Researcher: The target is a bacterial Rhs family protein.

Target sequence: MYGYVFESNIQIDPFGLECKNVAKKGPNIPDYHRKNFTDGIVSMRQVSGEETFYKYHGKSNRLGREYNYVTNKKYTSEKALREDLAILKEWGVEIKSVTTFKPHAGTWIGEGTAARQVSRDGTEILTGGGYQGIIDVKNLPKSTIIRTDKINF

Starting minibinder: QNEEDEEKFEERVREVAYELLKELKKDKDYGEVFKNFTKEQFDEYWDYLIQYFAQLSQYGAFDEEEDEEEYEEEEIKNFGKFLKLLINQ

Modeller: All structures and effects on binding discussed here are computed, not measured.

Researcher: In helix 2, binder Q55 hydrogen-bonds to target N36 and packs against W91. After the Q55N mutation, does binding go down?

Modeller: No, predicted binding goes up greatly, and this becomes the baseline. Asparagine keeps both contacts, and binder Y59 now also meets target W91. The same amide on a side chain one carbon shorter may let the helix settle more snugly.

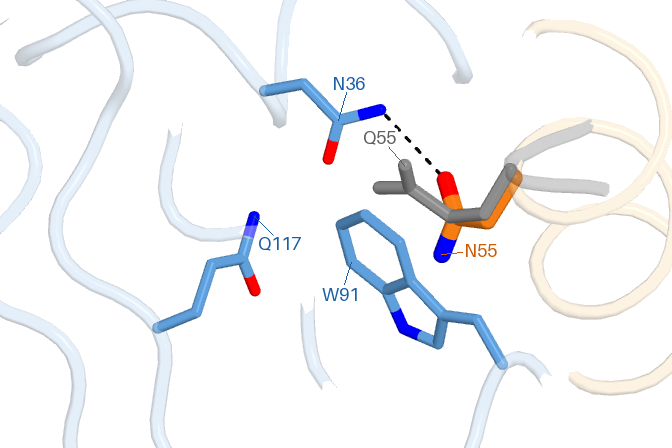
Q55N beside target N36, W91 and Q117, with the old side chain gray, the new one orange and target residues blue. Each close-up shows one of several predicted models, with close polar atoms joined by dashes; the text goes by what most predictions agree on, which may be fewer bonds.

Researcher: Binder N2, in helix 1, only grazes target P27, N28, Y67 and D136. Suppose N2E were present. Would this be a poorer binder?

Modeller: No, it is predicted to be about as good, so the baseline stands. Glutamate finds no lasting partner, suggesting that those glancing contacts contribute little.

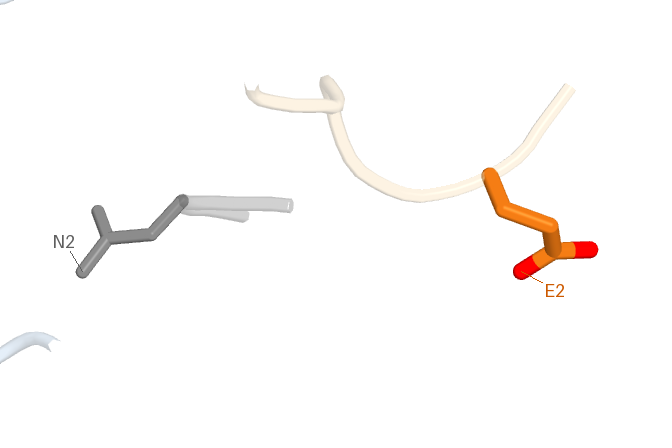
N2E, with the old binder laid onto the new pose and no target residue close enough to draw.

Researcher: Binder D5, in helix 1, forms a salt bridge with target K138 but lies near the like-charged D136. With D5E as the only difference, would binding remain the same?

Modeller: Yes, roughly, in the prediction, and D5 stays. Glutamate keeps the bridge but approaches target E66, which binder F9 stops touching. It seems to trade one acidic neighbour for another.

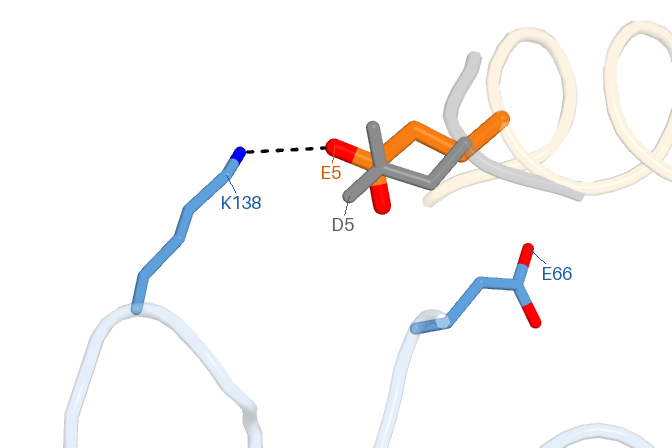
D5E with target E66 and K138.

Researcher: Binder E65, in a loop, rests against target S60. What happens to binding if we go with E65D?

Modeller: Predicted binding is roughly unchanged, as is the baseline. Aspartate forms a salt bridge with target R65, but exposed charge pairs often gain little over contact with water, which may apply here.

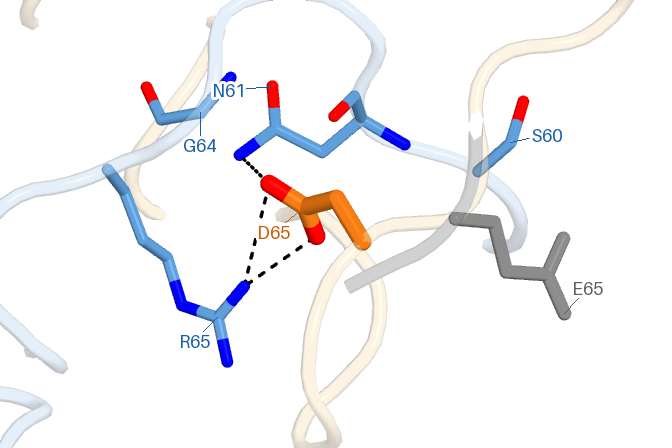
E65D with target S60, N61, G64 and R65.

Researcher: The next round combines V33T, N78S and F82Y. Binder V33, in a loop, has no stable target contact; in helix 3, N78 lies against target G92 and F82 brushes R120. Does binding go down?

Modeller: No, it is predicted to go up, and all three join the baseline. Binder T33 remains off the interface, S78 only skims target E90 and G92, and Y82 packs against target E90 and R120. Tyrosine's hydroxyl plausibly suits those charged neighbours, but no mutation can take the credit alone.

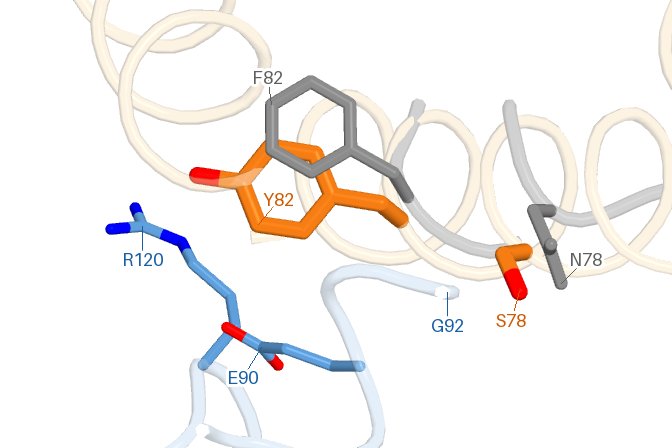
F82Y and N78S with target E90, G92 and R120.

Researcher: Binder E3, in helix 1, has no regular partner on the target. Would E3G make a poorer binder?

Modeller: No, the prediction is about as good as before, and we keep E3. Glycine makes no contact either, and binder N2 slips off target N28. Glycine can loosen a helix, but that probably matters little so near the chain's end.

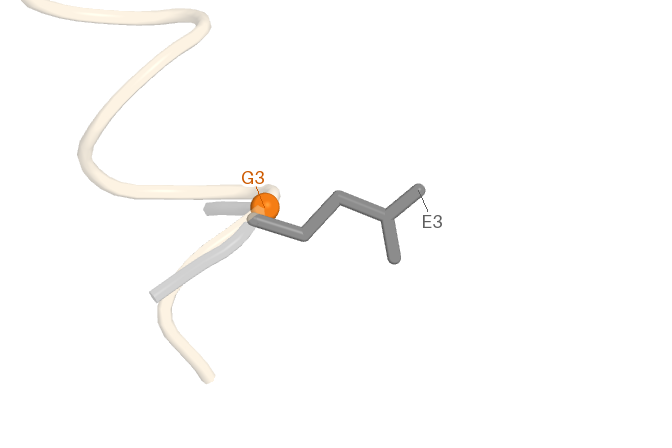
E3G, with no target residue near enough to show.

Researcher: Now take E10V, A54Q and F62R. Binder E10 in helix 1 grazes target Y32, and A54 in helix 2 packs against it. Binder F62, in a loop, nestles among target K55, N68, T99, F101, L140 and I145, with a backbone hydrogen bond to R65. Would binding remain the same?

Modeller: No, it is predicted to decrease, so the set is dropped. Binder V10 loses touch with the target, while Q54 keeps target Y32 and adds hydrogen bonds to H33 and N36. Arginine at 62 retains only the backbone bond, and binder D5 loses its salt bridge. Giving up an aromatic ring in a largely hydrophobic pocket is a likely cost, though it isn't isolated.

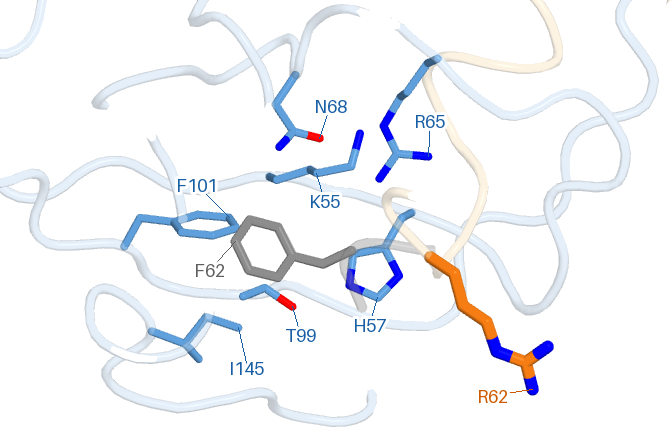
F62R with target K55, H57, R65, N68, T99, F101 and I145.

Researcher: Binder F53, in helix 2, packs against target L63. What happens with F53L?

Modeller: Predicted binding gets weaker, and F53 stays. Leucine hardly reaches target L63, and new contacts elsewhere, including binder V13 against that same residue, don't compensate. The larger ring probably covers this hydrophobic side chain better.

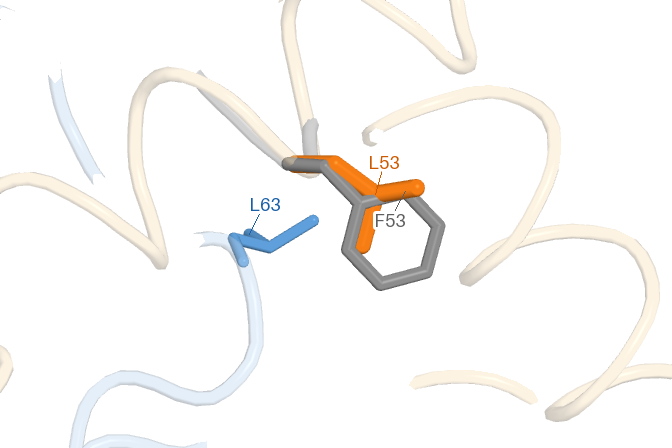
F53L with target L63.

Researcher: Binder F9, in helix 1, sits against target Y32 and E66. After F9Y, does binding go down?

Modeller: Yes, it goes down in the prediction, so we keep phenylalanine. Tyrosine holds both contacts and hydrogen bonds appear elsewhere, although binder L85 leaves target R120. The contacts don't clearly explain the decline; perhaps the hydroxyl is poorly accommodated.

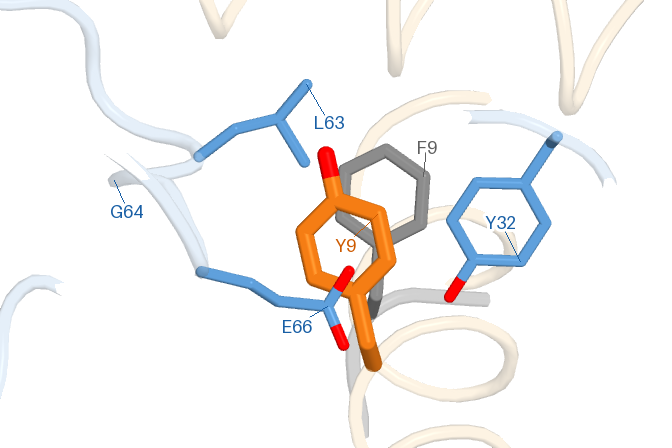
F9Y with target Y32, L63, G64 and E66.

Researcher: Suppose A54V, L56A and E75I were present. In helix 2, binder A54 meets target Y32 and L56 meets V93; in helix 3, binder E75 forms a salt bridge with target R62. Would this be a poorer binder?

Modeller: Yes, a poorer one is predicted, and none is kept. Binder V54 still meets target Y32, A56 touches W91 instead of V93, and I75 merely brushes G92. Shrinking a hydrophobic side chain and removing a charge pair could each hurt, but their effects can't be separated.

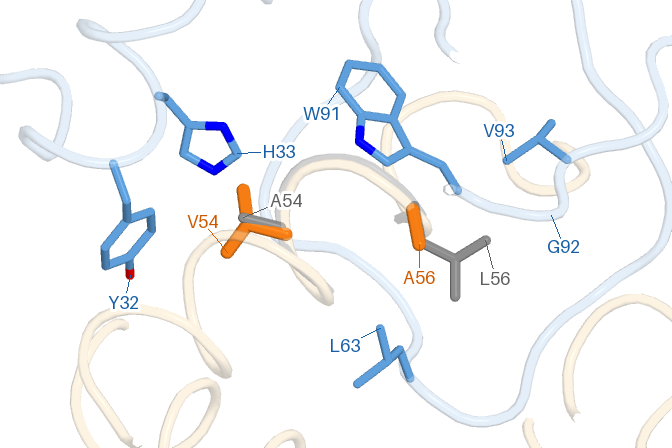
L56A and A54V with target Y32, H33, L63, W91, G92 and V93.

Researcher: Binder S78, in helix 3, lightly touches target E90 and G92. If S78T were the only difference, would binding remain the same?

Modeller: Yes, predicted binding stays about the same, and serine remains. Threonine packs against target G92, binder D63 gains a salt bridge with target K142, and binder N2 loses target N28. Either small polar residue seems acceptable at 78.

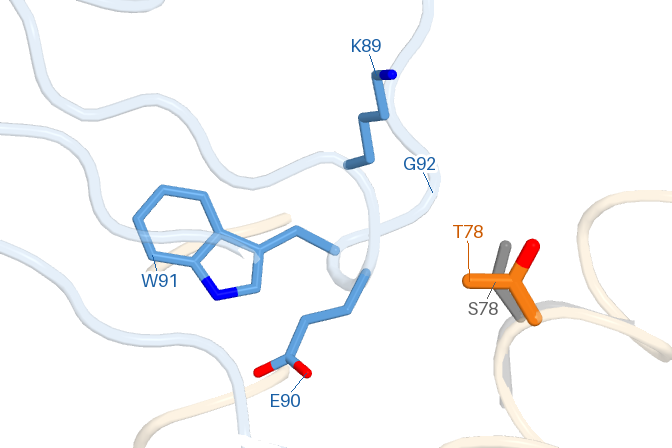
S78T with target K89, E90, W91 and G92.

Researcher: What happens with A61V, F62V and E75K? Binder A61, in the loop, leans on target K59, F62 fills the pocket around target F101, and E75 pairs with target R62.

Modeller: Binding is predicted to weaken, so the baseline holds. Binder V61 makes only glancing contacts, V62 trades the pocket for target H57, and K75 loses the salt bridge, just skimming target S60 and N61. Valine may be too short for the pocket, and lysine cannot pair with arginine, but the round doesn't apportion the loss.

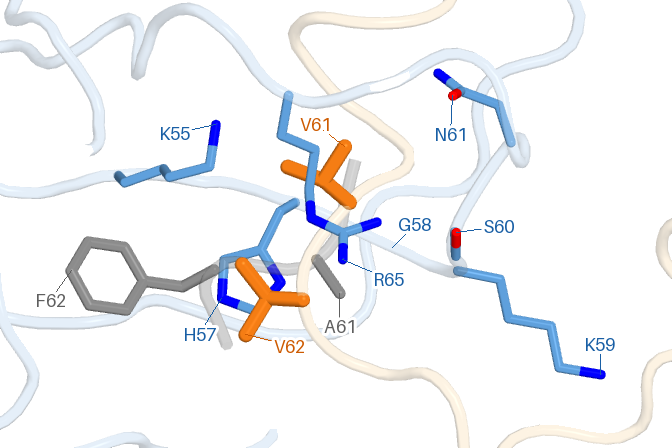
F62V and A61V with target K55, H57, G58, K59, S60, N61 and R65.

Researcher: In the current baseline, binder loop residue E65 only brushes target S60 and N61. After E65Q, does binding go down?

Modeller: No, it stays about level in the prediction, and E65 is retained. Glutamine makes the same faint contacts. Taken with E65D, this suggests that neither charge nor exact length matters much here.

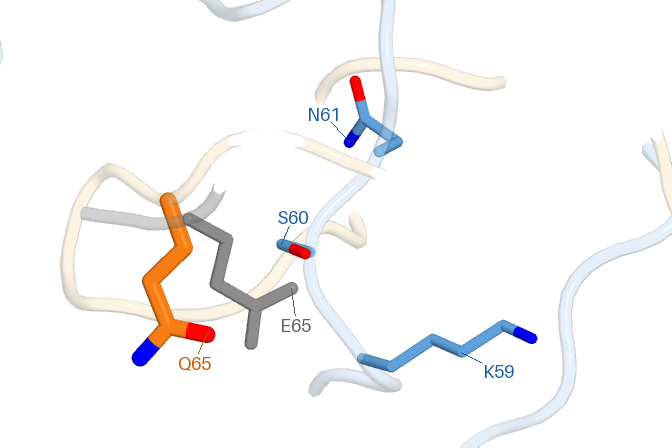
E65Q with target K59, S60 and N61.

Researcher: Back to binder F9, against target Y32 and E66. Would F9L make a poorer binder?

Modeller: Yes, a much poorer one by prediction, and it is set aside. Leucine keeps target E66 but loses Y32. Binder D5 also loses its bridge to target K138, and binder R12 lets go of target R62 and L63, despite new hydrogen bonds elsewhere. The ring may position helix 1 as a whole; given the tyrosine result, the site seems to prefer an unsubstituted one.

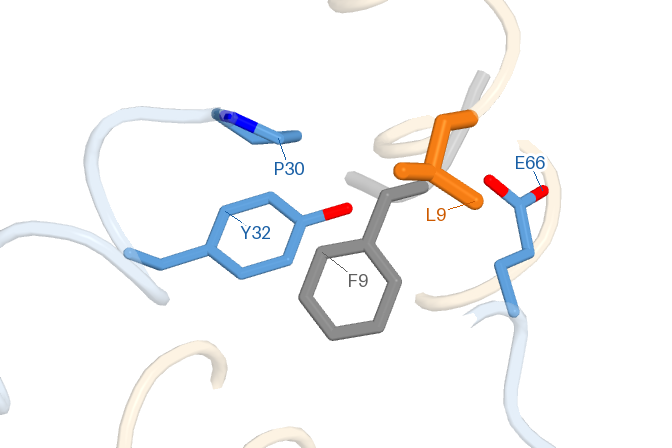
F9L with target P30, Y32 and E66, the old binder laid onto the new pose.

Researcher: Consider A61T, F62H and L86E. Binder A61 touches target K59, F62 occupies its pocket, and L86 in helix 3 lies against target R120. Would binding remain the same?

Modeller: No, it is predicted to decrease sharply, and the baseline stays. Binder T61 keeps target K59 and adds a backbone hydrogen bond to R65, while E86 keeps target R120 and forms a salt bridge with it. Binder H62 holds its backbone bond and target T99, F101 and I145, but loses K55, N68 and L140. A smaller, more polar ring may suit the pocket badly, though the other mutations could contribute.

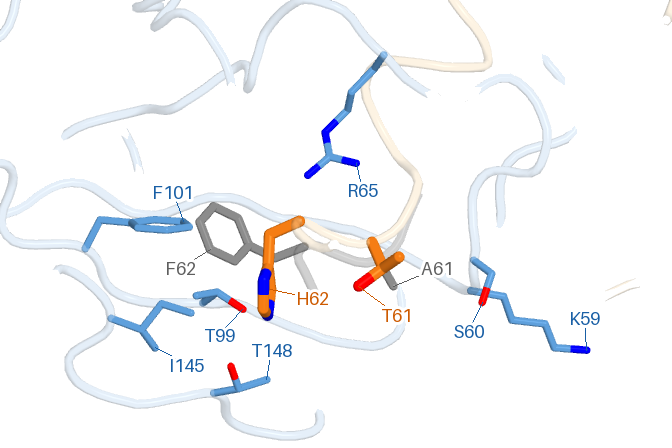
F62H and A61T with target K59, S60, R65, T99, F101, I145 and T148.

Researcher: Which design is best overall?

Modeller: The one carrying V33T, Q55N, N78S and F82Y, predicted to bind far better than the start: QNEEDEEKFEERVREVAYELLKELKKDKDYGETFKNFTKEQFDEYWDYLIQYFANLSQYGAFDEEEDEEEYEEEEIKSFGKYLKLLINQ

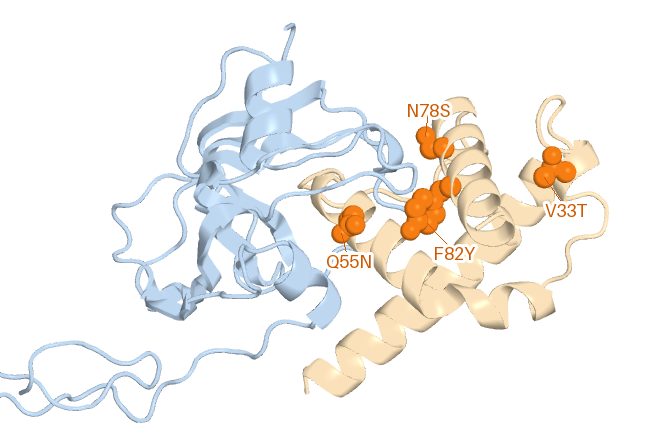
The final complex, with the target pale blue, the binder pale orange and side chains that differ from the start as orange spheres.

Researcher: What does this target want from a binder?

Modeller: The predictions favor a short amide at binder position 55, against target N36 and W91, and phenylalanine at both 9, against target Y32 and E66, and 53, against target L63.

With less certainty, because these changed only in groups, they favor binder F62 in the pocket around target F101, L56 against target V93, an acid at 75 facing target R62, and Y82 beside target E90 and R120. Binder positions 2, 3, 5, 65 and 78 tolerate the substitutions tried.

The predictions argue against leucine at 9 or 53, tyrosine at 9 and, tentatively, small or polar side chains at 62. Extra hydrogen bonds or salt bridges do not reliably raise predicted binding, so avoid trading aromatic packing for them.